Scientist: The target is a bacterial esterase: MLFLHGAGERGSELDLAATHGPPKLADAGHEFPFVLVTPQCSASSQWVAELSTLSGLIDEVVATHRIDPTRVSVTGLSMGGYGTWSLAVRYPDRFAAIAPICGGMWLQSAAPLRRVPVWTFHGDADDVVPISATEQIVSELRSVGADVRFTRYAGVGHDSWTETYENPEVYDWLLSPRHGR

The starting design is a 63-residue minibinder: SRRLKRFTLPYTRTPSPDDDDNADGKPRTLRLYIETITNDDDPPIVFSPSFEVEEEEEVDLDR

How does it sit?

Colleague: All structures and binding effects here come from prediction, not laboratory measurement. The binder's second strand pairs with a target strand, with backbone hydrogen bonds from binder R31, Y33 and E35 to target Q40, T38 and L36. Binder Y11, L32 and F51 gather around L57 on a target helix, and salt bridges lie around the edges.

Scientist: What does S16R+Y33K do in the first round?

Colleague: It outperforms the starting design in silico and becomes the best design so far. Binder Y33 rested on target L14; lysine instead forms a salt bridge with target D15 and keeps the backbone bond to T38. Position 16 has no steady contact before or after. The new charge pair may help, but neither mutation is tested alone.

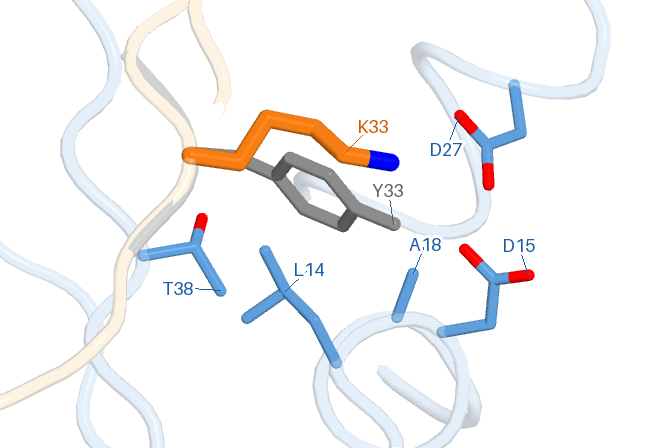
Y33K near target L14, D15 and T38, with the old side chain gray, the new one orange and target residues blue. These views use one predicted model apiece and draw its polar contacts as dashes; the discussion ignores those that don't recur across predictions.

Scientist: What about D21I?

Colleague: That underperforms in silico, so D21 stays. From a binder loop, the aspartate hydrogen-bonds to target S52 and the backbone of L51 and S52. Isoleucine has no polar side-chain atoms and finds no steady contact, so losing that anchor is the likely cost.

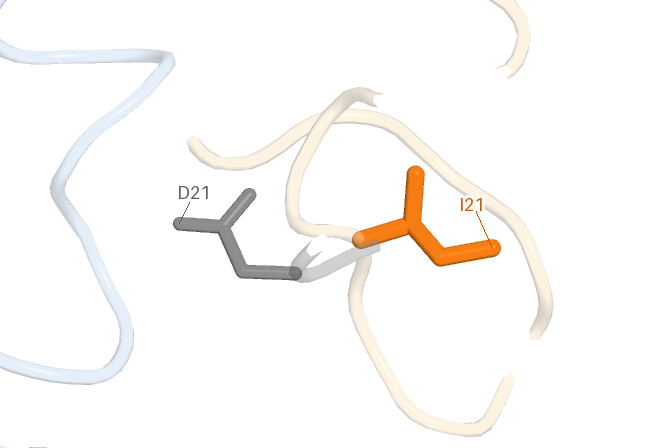
D21I, with the old binder laid onto the new pose and no target residue close enough to draw.

Scientist: And E35I?

Colleague: It ties with the best design so far in silico and is not kept. Isoleucine removes a negative charge near target D27 while preserving the packing and backbone bond with target L36. Apparently that repulsion costs little.

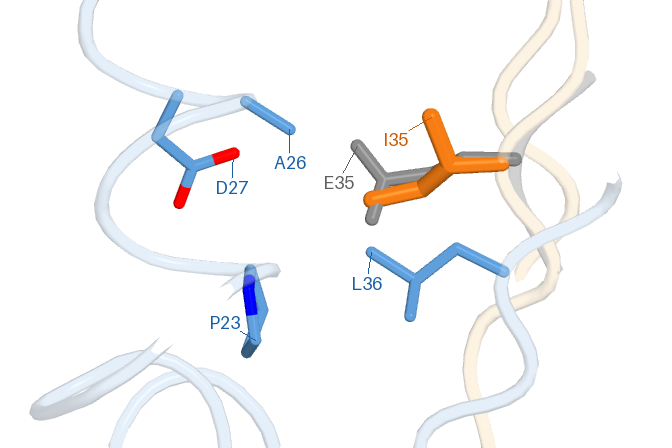
E35I beside target A26, D27 and L36.

Scientist: How does L32R+F51N fare?

Colleague: It underperforms badly in silico and is dropped. Binder L32 lay against target P39 and L57, and binder F51 against target L57 and E60. The variant has no reliable placement, so new contacts cannot be read. Putting charged and polar groups on this greasy patch plausibly disrupts it.

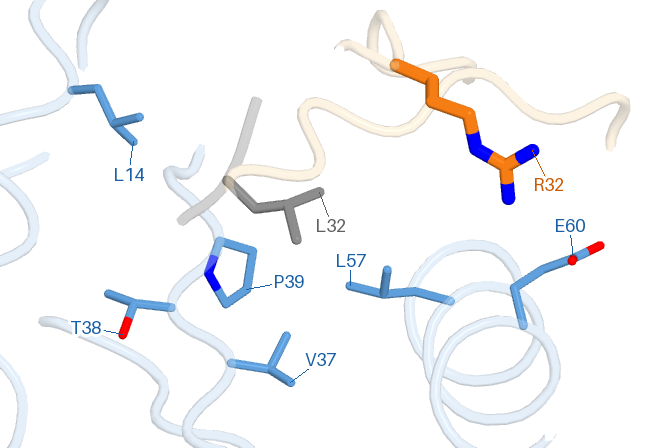
L32R near target P39 and L57, with the variant laid onto the earlier design's pose.

Scientist: Then L32W+F47S+F51L?

Colleague: This also underperforms by a wide margin in silico, with no dependable binding position, and is discarded. Tryptophan may crowd the space binder L32 filled, leucine is smaller than F51, and serine removes the F47 ring from target T64 and H65. Any of these could be responsible.

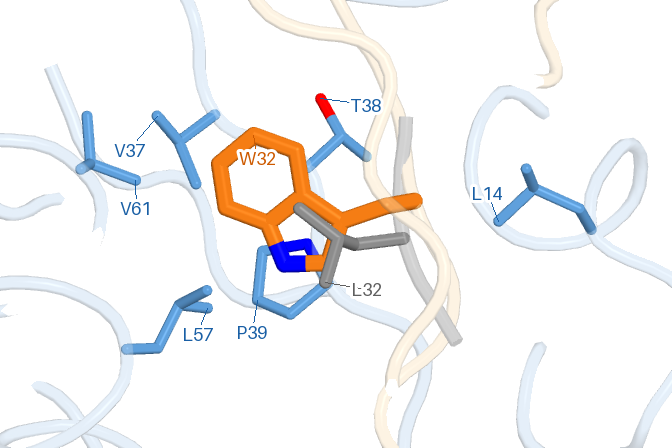
L32W among target V37, P39, L57 and V61.

Scientist: What happens with R13H+E35I+S50A?

Colleague: The combination outperforms the best design so far in silico, and all three mutations carry forward. Binder H13 still lies against target S52 and T53, though without arginine's hydrogen bond to the S52 backbone. Binder I35 touches target A26 as well as L36, and binder A50 settles against target E60, which serine only grazed.

Binder R16 now reaches target S55 and forms a salt bridge with D59, despite nearing the positive R94. E35I alone made no difference, so the gain probably needs at least one of the other mutations.

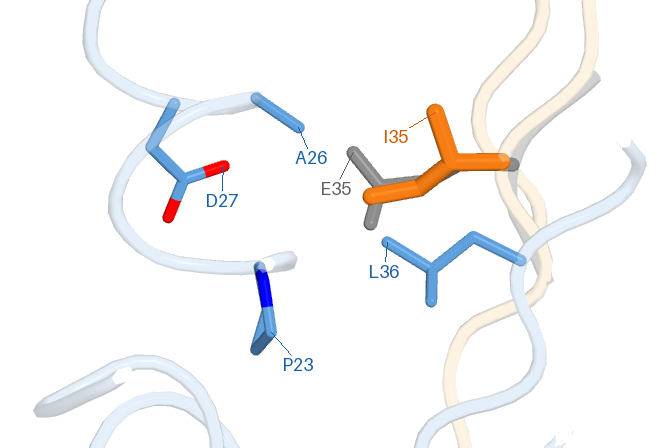
E35I with target P23, A26, D27 and L36.

Scientist: What comes of Y11F+L32V?

Colleague: In silico it underperforms heavily, and neither is kept. Both binder residues keep their packing partners, but phenylalanine lacks the hydroxyl with which Y11 bonded to the backbone of target G56 and L57. Binder R16 also loses target S55 and D59. The missing hydroxyl is a plausible cause, though the smaller valine may also fit more loosely.

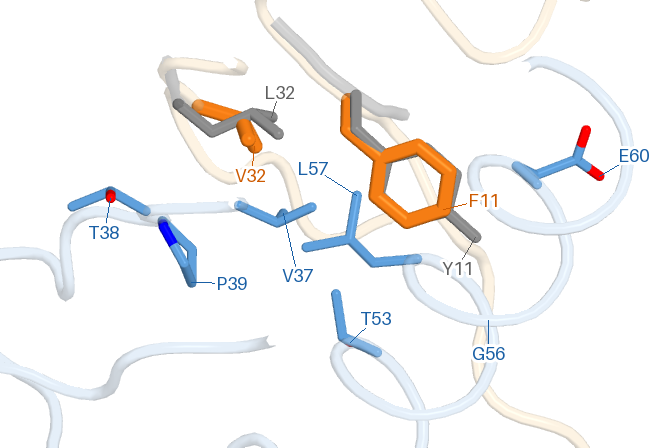
Y11F and L32V around target P39, T53, G56, L57 and E60.

Scientist: And R2H+D19H+I37H?

Colleague: It underperforms sharply in silico and is set aside. Binder R2 formed a salt bridge with target E31, binder I37 leaned on that same residue, and binder D19 touched target S52. Histidine is mostly uncharged and would poorly replace that bridge, but the variant's position is too uncertain to show what fails.

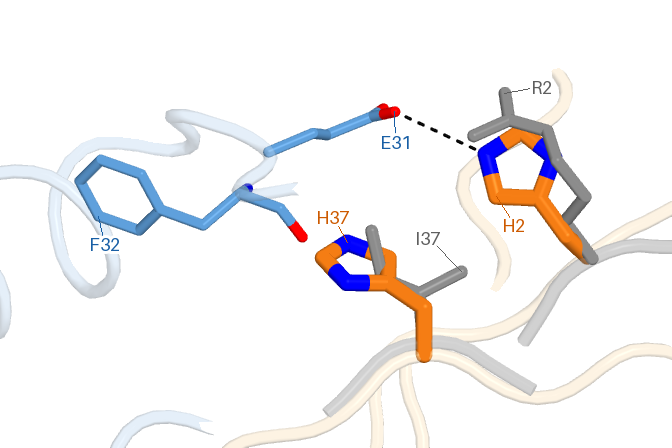
I37H and R2H near target E31 and F32.

Scientist: What does P10E do?

Colleague: It outperforms in silico, giving a new best design so far. Neither residue touches the target steadily, although binder R31 gains a hydrogen bond to the backbone of target S12. The contacts do not really explain the gain. Proline lacks a backbone NH, so replacing it may steady the binder's first strand.

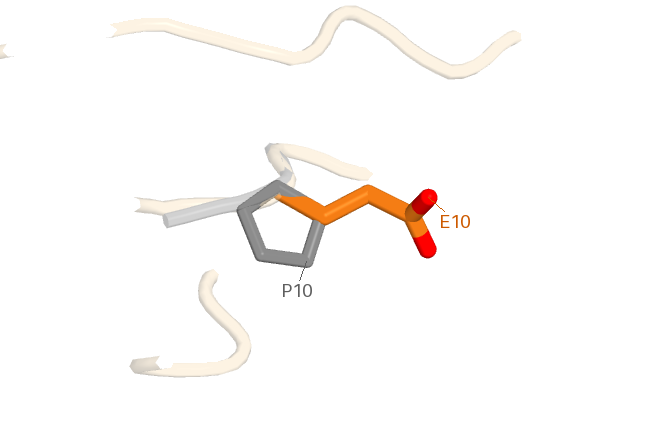
P10E, with no target residue close enough to draw.

Scientist: How about V46E?

Colleague: The two are level in silico, so V46 remains. Either side chain only brushes target T64 from a binder loop, which may be why adding a charge matters so little.

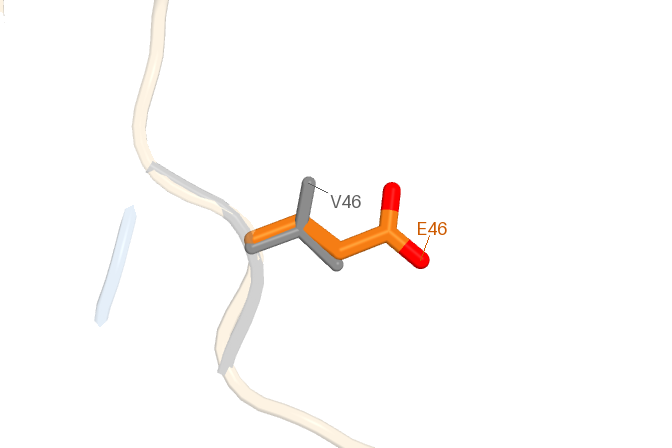
V46E, with no target residue near enough to be shown.

Scientist: Where does R31L+I35M+S48Y land?

Colleague: It underperforms in silico and is not adopted. Binder position 31 keeps its backbone bond to target Q40, but leucine gives up target L14 and merely touches S12, where arginine made a hydrogen bond. Binder Y48 rests on target A63, abandoning serine's hydrogen bond to E60. Methionine keeps isoleucine's contacts, so the lost polar bonds are the likelier cause.

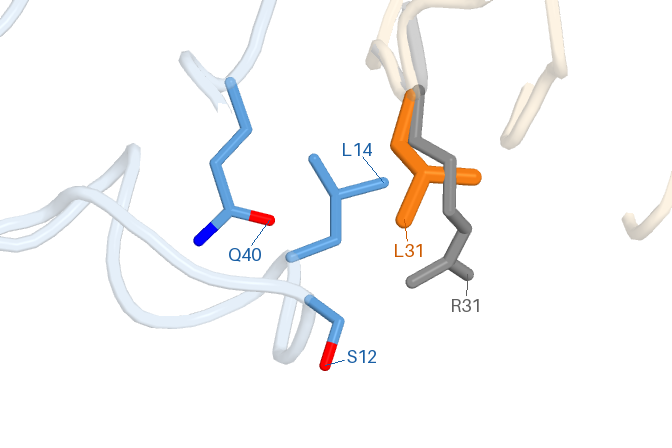
R31L beside target S12, L14 and Q40.

Scientist: What about P27T+K33E?

Colleague: In silico it neither outperforms nor underperforms, and the best design so far stands. Binder position 27 makes no steady contact either way. Binder E33 loses target L14 and the D15 salt bridge and sits near the negative D27, yet still pairs with the T38 backbone. So the lysine's bridge looks dispensable.

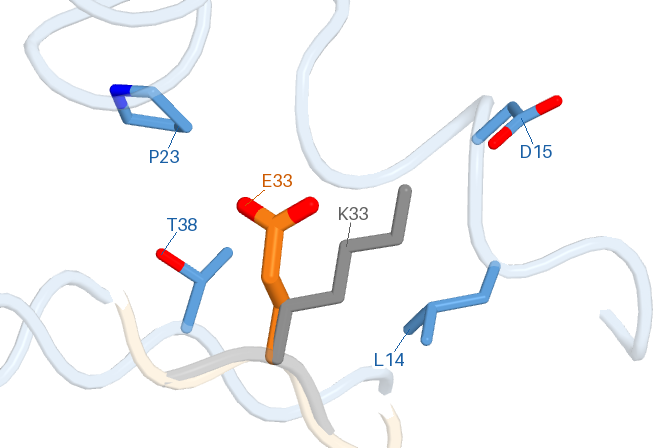
K33E near target L14, D15 and T38.

Scientist: And L32K+I34L+I45T?

Colleague: That underperforms severely in silico and is dropped. Binder L32 covered target P39 and L57, binder I34 met target V37, and binder I45 met target H65. No trustworthy arrangement emerges for the variant. A charge on the nonpolar patch is a reasonable suspect, but the other mutations may contribute.

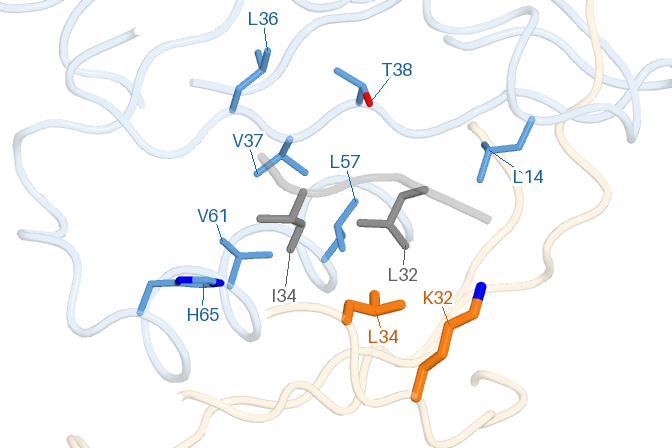
L32K and I34L near target V37, L57 and H65, with the variant laid onto the earlier design's pose.

Scientist: How does L30V+K33V compare?

Colleague: It comes out even in silico and is not carried forward. Binder position 30 trades contact with target T53 for P39. Binder V33 keeps target L14 and the backbone bonds to T38 without the D15 bridge, again suggesting that strand pairing matters more here than charge.

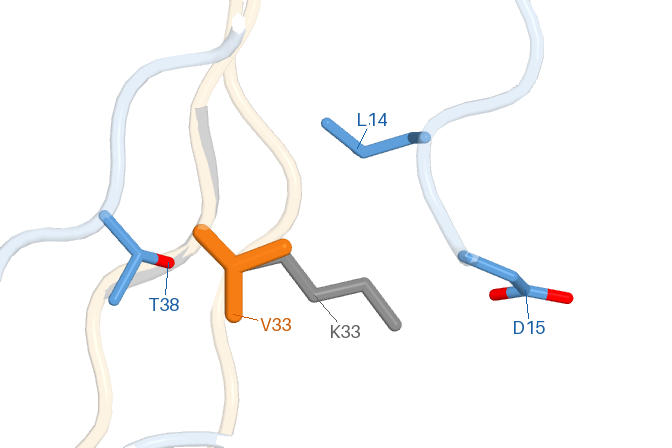
K33V beside target L14, D15 and T38.

Scientist: What follows from N22L+A50K+F51R?

Colleague: The variant underperforms by a long way in silico, so none is kept. Binder L22 gains contact with target S52, and binder R51 forms a salt bridge with target E60. However, position 51 leaves target L57, and binder K50 loses alanine's contact with E60. The bonds from binder D20 to target R90 and binder S48 to target E60 vanish too. The new bridge seemingly cannot repay these losses.

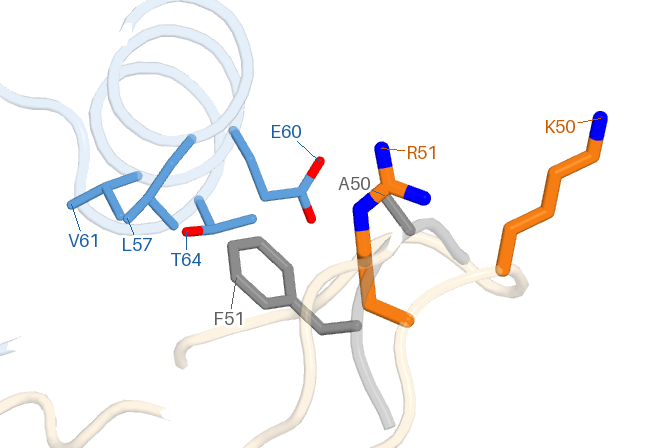
F51R and A50K near target L57, E60, V61 and T64.

Scientist: And I35M alone?

Colleague: It matches the best design so far in silico, and I35 stays. Methionine lies against target A26 and L36 and keeps the backbone bond, as isoleucine does, so this site seems tolerant of shape.

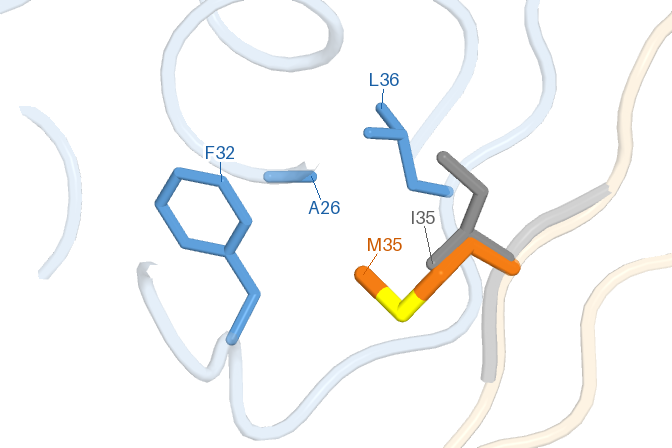
I35M beside target A26, F32 and L36.

Scientist: With the rounds done, which design is best overall?

Colleague: The one carrying P10E+R13H+S16R+Y33K+E35I+S50A. It far outperforms the starting design in silico, and its predicted interface is confident.

Its sequence is: SRRLKRFTLEYTHTPRPDDDDNADGKPRTLRLKIITITNDDDPPIVFSPAFEVEEEEEVDLDR

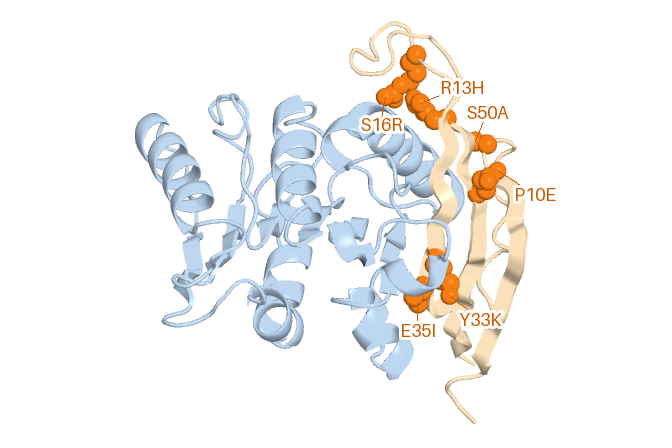
The whole final complex, with the target pale blue, the binder pale orange and side chains that differ from the start as orange spheres.

Scientist: So what does this target want from a binder?

Colleague: The predictions favor a strand paired along target L36 to Q40, beside a nonpolar cluster on target L57. That cluster uses leucine at binder position 32, phenylalanine at 51 and tyrosine at 11, whose hydroxyl reaches the target backbone. Every variant altering these fares much worse, although always with several mutations at once.

They also favor polar anchors. Binder D21 against target L51 and S52 has the most direct evidence. Support comes only from combined mutations for binder R2 with target E31, R16 with D59, R31 with S12, and S48 with E60. Glutamate is preferred to proline at binder position 10, probably for indirect reasons, while binder positions 33, 35 and 46 accept varied side chains.

The predictions argue against charging or resizing the nonpolar cluster, replacing hydrogen-bonding anchors with greasy residues, and giving up packing to gain a salt bridge.